# Nanobody variants against bacterial ribosomal protein bS20

Target, the bacterial small ribosomal subunit protein bS20: MANIKSQKKRIRTNERARMRNRSVRSELKTLIKHVHMAVEEQDSEAAKTAATVAYKRLDMAAAKGIIHKNQAANRKSGVQRLVNTIR

Starting nanobody (VHH): QLQLQESGPGLVKPSETLSLTCTVSGGSINRGYLAWGWIRQPPGKGLEWIGHIVSSGDADYNPSLENRVTISVDTSKNQFSLKLSSVTAADTAVYYCAREFFVGPGEYIRLHRGQGTLVTVSS

The site is a mostly helical stretch of the target from Glu27 to Arg57. It includes His34, Met37, Ala38, Ala46, Thr49, Ala50 and Val53, along with the acidic Glu41, Asp43 and Glu45. The nanobody meets it with its CDR1 and CDR3 loops. Residues are numbered sequentially along each chain, not by an antibody scheme.

Nothing here is measured in a lab: all structures and rankings are computed predictions.

## 1. Leucine 111 to lysine

Binder Leu111, in CDR3, rests against target Ala46 and Thr49. With lysine in its place, the mutant ranks lower than the start, which remains the working design. No reliable complex is predicted, perhaps because a charged side chain suits this small, uncharged patch poorly.

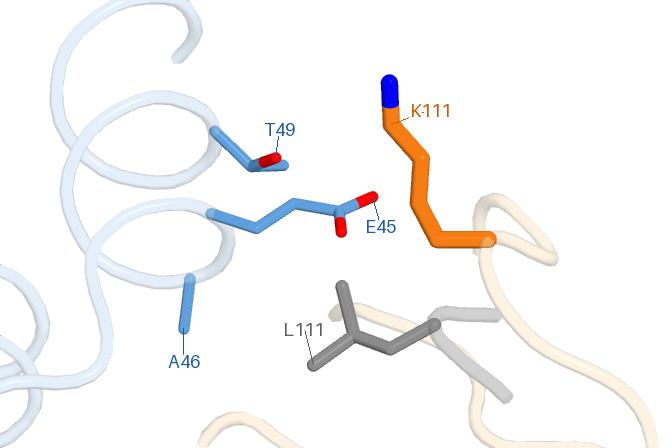
Leucine 111 to lysine beside target Glu45, Ala46 and Thr49, with the old side chain gray, the new one orange and target residues blue. These views use one predicted model apiece and draw its polar contacts as dashes; only those that persist from model to model count as bonds in the text.

## 2. Glycine 32 to asparagine, tyrosine 33 to leucine

In CDR1, Gly32 grazes target His34 and Met37, while binder Tyr33 lies against both and against target Ala38. The double swap ranks lower and is dropped. Its placement on the target is uncertain. Losing the broad aromatic ring is a plausible cause, though the asparagine may contribute.

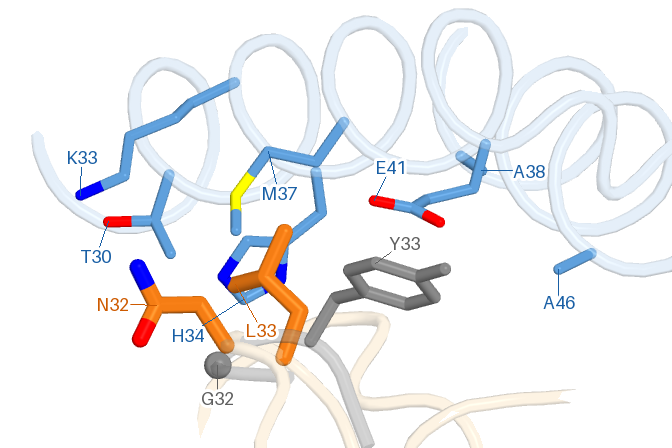
Glycine 32 to asparagine and tyrosine 33 to leucine, laid onto the earlier pose near target His34, Met37 and Ala38.

## 3. Leucine 111 to methionine

Methionine replaces the CDR3 leucine that touches target Ala46 and Thr49. This mutant ranks lower, so leucine stays. There is no dependable pose to inspect, but since methionine is also nonpolar, shape probably matters as well as hydrophobicity.

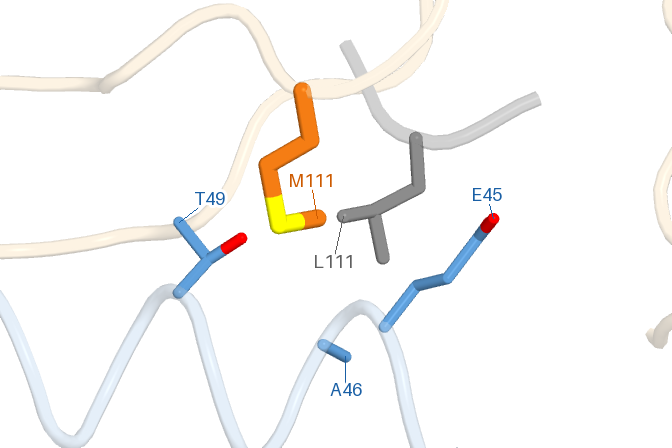
Leucine 111 to methionine beside target Glu45, Ala46 and Thr49.

## 4. Glycine 32 to serine, arginine 110 to glutamate

Gly32 in CDR1 only brushes target His34 and Met37, and Arg110 in CDR3 has no consistent partner on the target. Together the swaps rank higher, and both enter the working design.

Ser32 touches as lightly as glycine does, and Glu110 makes no lasting contact. The contacts do not explain the gain, and neither swap can be credited alone.

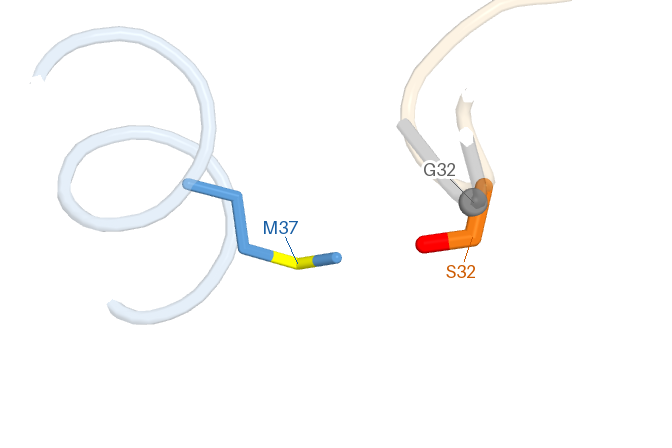
Glycine 32 to serine beside target Met37.

## 5. Aspartate 58 to serine

Asp58 sits in CDR2, without any regular contact with the target. The ranking is essentially unchanged, and the swap is not kept. Serine also stays out of the interface, which likely accounts for the indifference.

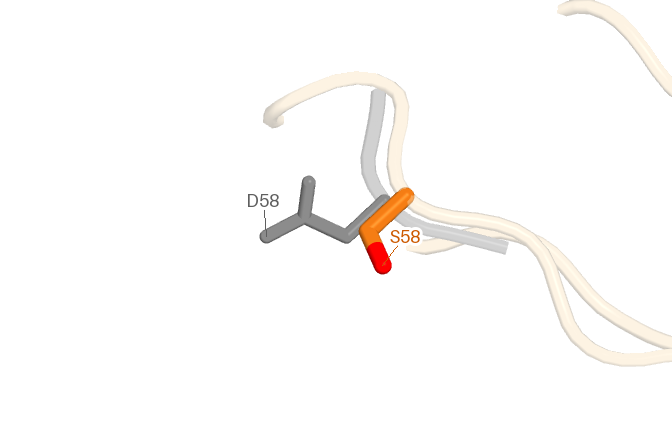
Aspartate 58 to serine, with no target residue close enough to draw.

## 6. Phenylalanine 102 to isoleucine

Phe102 in CDR3 leans on target Thr30 and His34. Isoleucine ranks far higher and joins the working design.

Ile102 stays against target His34 and adds a backbone hydrogen bond to it. Binder Tyr33 now reaches target Ala46, while binder Phe101 trades that alanine for target Leu31. Binder Val103 loses its contact with target Val53 and its backbone hydrogen bond to Arg57. The smaller, branched side chain may let the loop settle more favorably around His34, outweighing those losses.

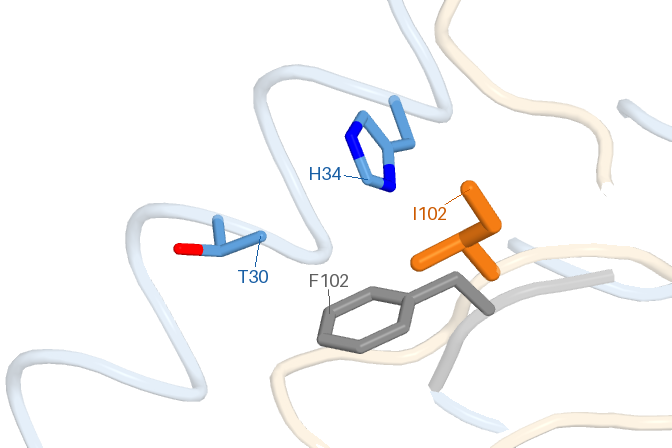
Phenylalanine 102 to isoleucine beside target Thr30 and His34.

## 7. Isoleucine 109 to methionine, leucine 111 to tyrosine

Both CDR3 residues touch target Thr49, and Leu111 also meets target Glu45 and Ala46. The pair of swaps ranks far lower and is set aside.

Met109 shifts from target Thr49 to Val53, while Tyr111 keeps leucine's neighbors. The longer side chains may fit this helix less snugly, but their effects cannot be separated.

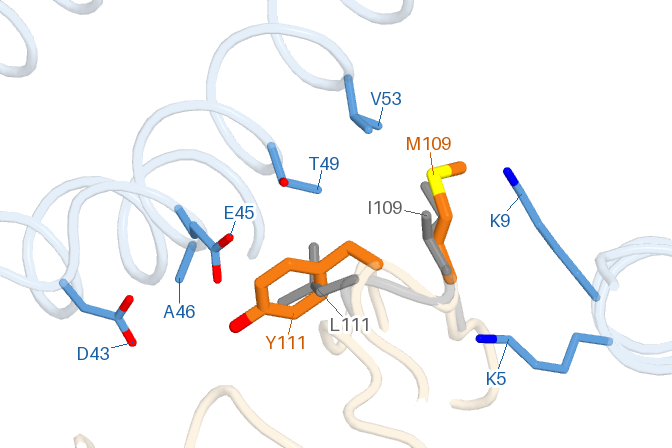
Isoleucine 109 to methionine and leucine 111 to tyrosine, with the old binder laid onto the new pose near target Glu45, Ala46, Thr49 and Val53.

## 8. Leucine 111 to lysine, alongside Ile102

The lysine swap is repeated in the current working design, where Leu111 covers target Glu45, Ala46 and Thr49. It ranks far lower, and leucine is retained.

Of those three, Lys111 keeps only Thr49. Binder Phe101 slides from target Leu31 and His34 toward Ala46 and Thr49. Binder Tyr33 no longer rests on target Asp43, although binder Val103 regains target Val53. Even with acidic residues nearby, a positive charge seems a poor substitute for leucine's packing.

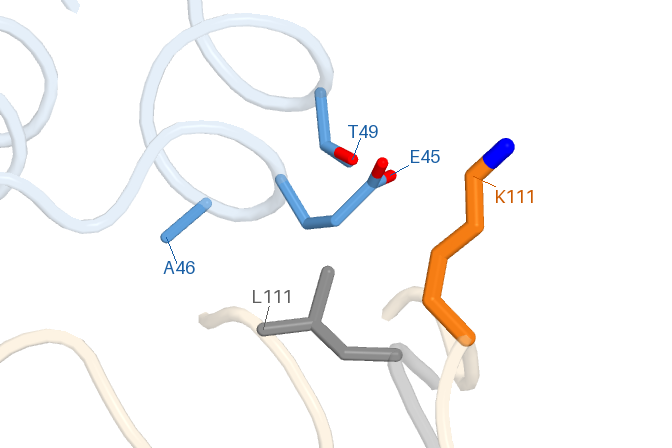
Leucine 111 to lysine beside target Glu45, Ala46 and Thr49.

## 9. Leucine 34 to lysine, valine 103 to aspartate

Binder Leu34 in CDR1 skims target Asp43, and Val103 in CDR3 sits against target Leu31. The mutant ranks far lower and is discarded. The prediction cannot place it with confidence. Putting a carboxylate against a leucine is probably costly, though the lysine could also be responsible.

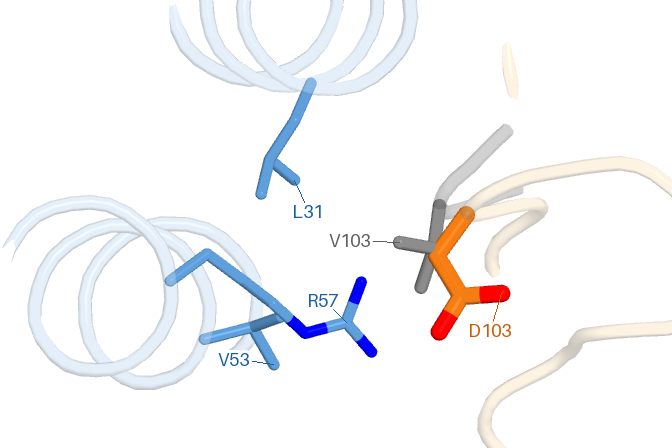
Valine 103 to aspartate, laid onto the earlier pose near target Leu31, Val53 and Arg57.

## 10. Tyrosine 33 to isoleucine, isoleucine 102 to tryptophan

Binder Tyr33 spans target His34, Met37, Ala38, Glu41, Asp43 and Ala46, and hydrogen-bonds to Asp43. Binder Ile102 holds target His34 through packing and a backbone hydrogen bond. This combination ranks far lower, so both residues stay.

No trustworthy pose emerges. Shrinking one side chain and enlarging the other may spoil the fit around target His34, with each swap's share unknown.

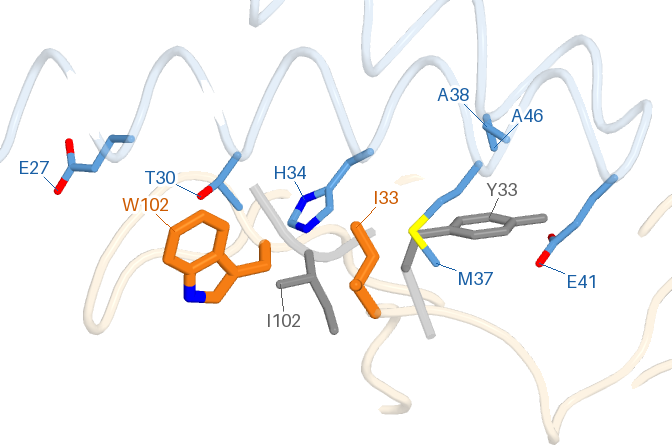
Tyrosine 33 to isoleucine and isoleucine 102 to tryptophan near target Thr30, His34, Met37 and Ala38.

## 11. Tyrosine 33 to histidine

Here the only swap is at Tyr33, which covers target residues from His34 to Ala46 and hydrogen-bonds to Asp43. Histidine ranks far lower and is not adopted.

Binder His33 still touches target His34, Met37 and Ala38, but loses Glu41, Asp43 and Ala46, along with the hydrogen bond. The smaller ring apparently lacks the reach of tyrosine and its hydroxyl.

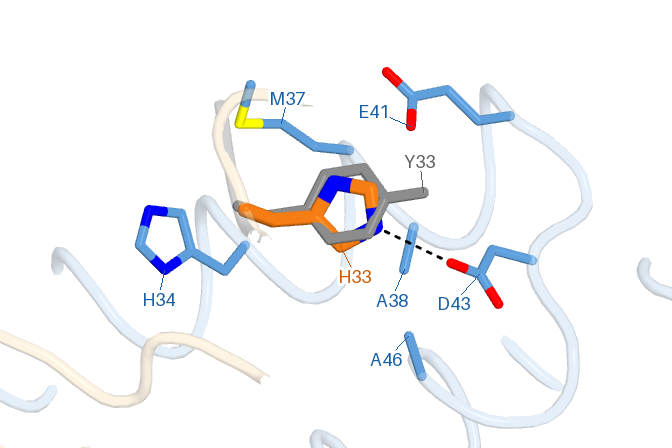
Tyrosine 33 to histidine among target His34, Met37, Ala38, Glu41, Asp43 and Ala46.

## 12. Phenylalanine 101 to tyrosine, isoleucine 109 to threonine

In CDR3, Phe101 contacts target Leu31, His34 and Ala50, and Ile109 contacts target Thr49. The result ranks lower, leaving the working design as it is.

Tyr101 hydrogen-bonds to target His34 and exchanges Leu31 for Thr49, which binder Thr109 hardly reaches. Binder Val103 picks up target Val53, but binder Tyr33 and Ile102 lose their packing against target Asp43 and His34, respectively. The new hydrogen bond seems not to repay the packing that the pair disturbs.

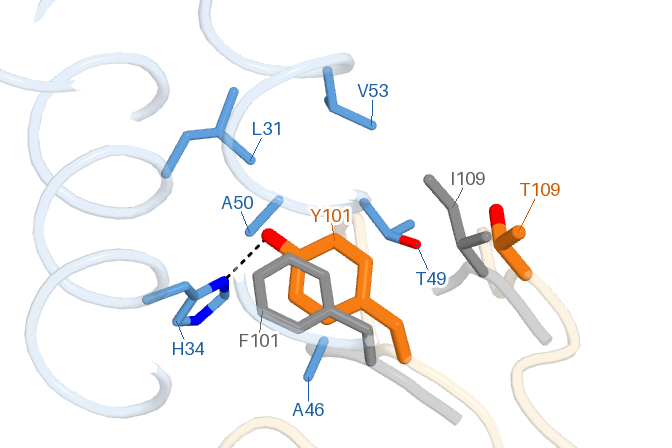
Phenylalanine 101 to tyrosine and isoleucine 109 to threonine near target Leu31, His34, Thr49 and Ala50.

## 13. Arginine 31 to lysine, serine 32 to glycine

In CDR1, Arg31 lies against target Glu41 in a salt bridge, while Ser32 lightly touches target His34 and Met37. The mutant ranks about level with the working design and is not carried forward.

Lys31 keeps the bridge and Gly32 the faint contacts, so either positive residue appears to serve. The result also hints that serine is not essential in this background.

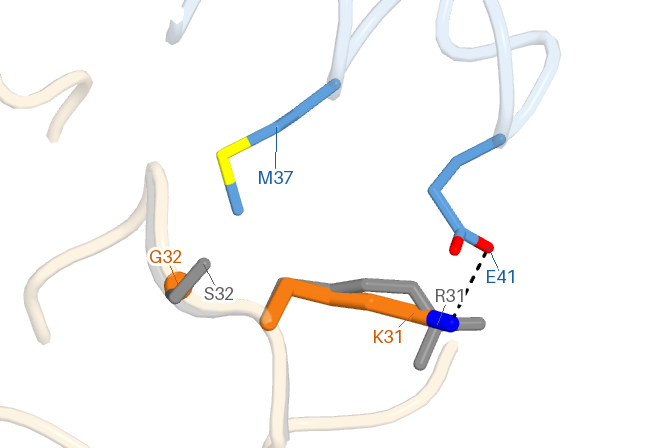
Arginine 31 to lysine and serine 32 to glycine beside target Met37 and Glu41.

## 14. Arginine 99 to serine

Arg99 in CDR3 forms a salt bridge with target Asp43. Serine leaves the ranking about where it was, and arginine stays. Ser99 has no stable target contact, but binder Arg31 gains a bridge to Asp43, which may compensate.

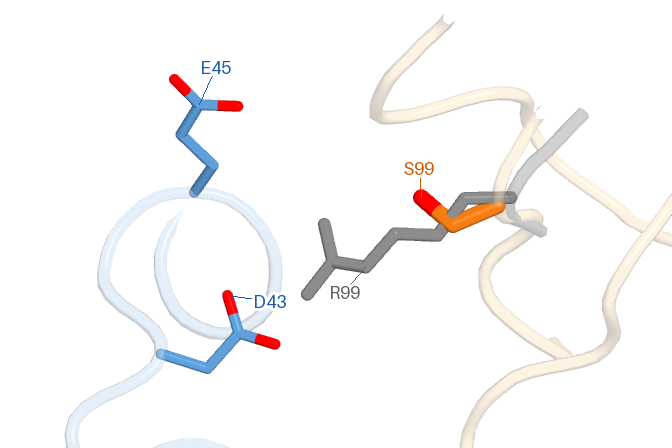
Arginine 99 to serine near target Asp43 and Glu45.

## 15. Leucine 111 to serine

Serine replaces the binder leucine lying across target Glu45, Ala46 and Thr49. The swap ranks far lower and is dropped.

Ser111 merely grazes target Glu45. Binder Phe101 moves from target Leu31 to Ala46, while binder Val103 and Pro105 gain target Val53 and Glu27, respectively. Serine is probably too short and polar to cover leucine's patch.

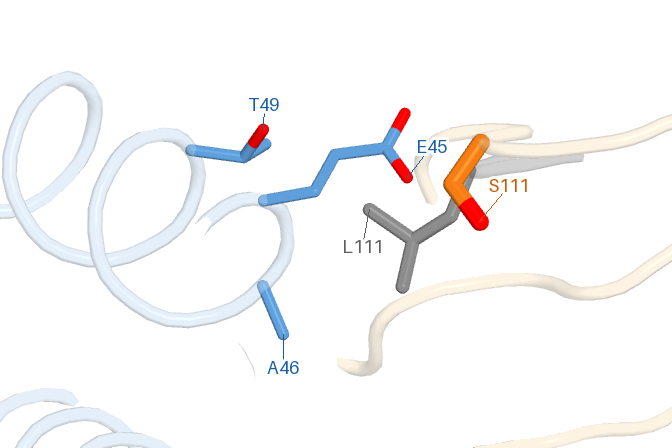
Leucine 111 to serine beside target Glu45, Ala46 and Thr49.

## 16. Leucine 111 to tryptophan

The same leucine, against target Glu45, Ala46 and Thr49, becomes tryptophan. This mutant ranks far lower, and the working design keeps leucine. The modelled complex is too uncertain to read, but the indole may be too bulky to let CDR3 sit against the helix.

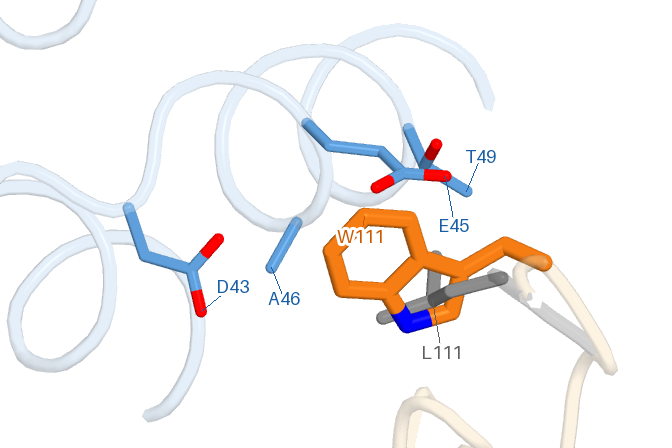
Leucine 111 to tryptophan, laid onto the earlier pose near target Asp43, Glu45, Ala46 and Thr49.

## 17. Phenylalanine 101 to leucine

Phe101 in CDR3 rests on target Leu31, His34 and Ala50. With leucine there, the mutant ranks higher and becomes the working design.

Leu101 sits on target Thr49 and Ala50. Binder Val103 recovers target Val53 and the backbone hydrogen bond to Arg57, and binder Pro105 returns to target Glu27. A smaller nonpolar side chain likely lets the rest of the loop lie closer to the helices.

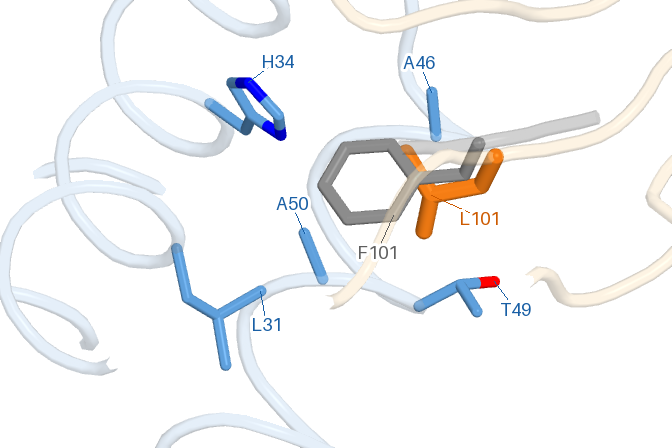
Phenylalanine 101 to leucine among target Leu31, His34, Ala46, Thr49 and Ala50.

## The top-ranked design

The best design carries glycine 32 to serine, phenylalanine 101 to leucine, phenylalanine 102 to isoleucine and arginine 110 to glutamate. It ranks far higher than the start, and its interface is predicted with confidence.

Final sequence: QLQLQESGPGLVKPSETLSLTCTVSGGSINRSYLAWGWIRQPPGKGLEWIGHIVSSGDADYNPSLENRVTISVDTSKNQFSLKLSSVTAADTAVYYCARELIVGPGEYIELHRGQGTLVTVSS

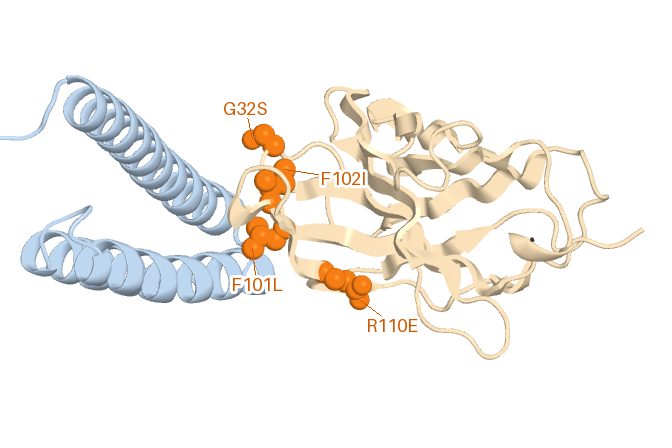
The whole final complex, with the target pale blue, the binder pale orange and side chains that differ from the start as orange spheres.

## What this target wants from a binder

The predictions favor tyrosine at binder position 33, where it covers target His34, Met37 and Ala38 and hydrogen-bonds to Asp43. In CDR3 they favor medium-sized, branched, nonpolar side chains: Leu101 on target Thr49 and Ala50, Ile102 on target His34, and Leu111 on target Glu45, Ala46 and Thr49. Binder Val103 and Ile109 fit this pattern, though they are changed only in double mutants.

Polar contacts appear more forgiving where tested. Binder position 31 reaches target Glu41 with arginine or lysine, and binder Arg99 seems dispensable when Arg31 can take over its bridge. The salt bridge from binder Glu107 to target Arg57 and the hydrogen bond from binder His112 to target Glu45 remain untested.

The predictions argue against shortening Tyr33, placing aromatic bulk at 101 or 102, and replacing Leu111 with a charged, small polar, unbranched or bulky residue.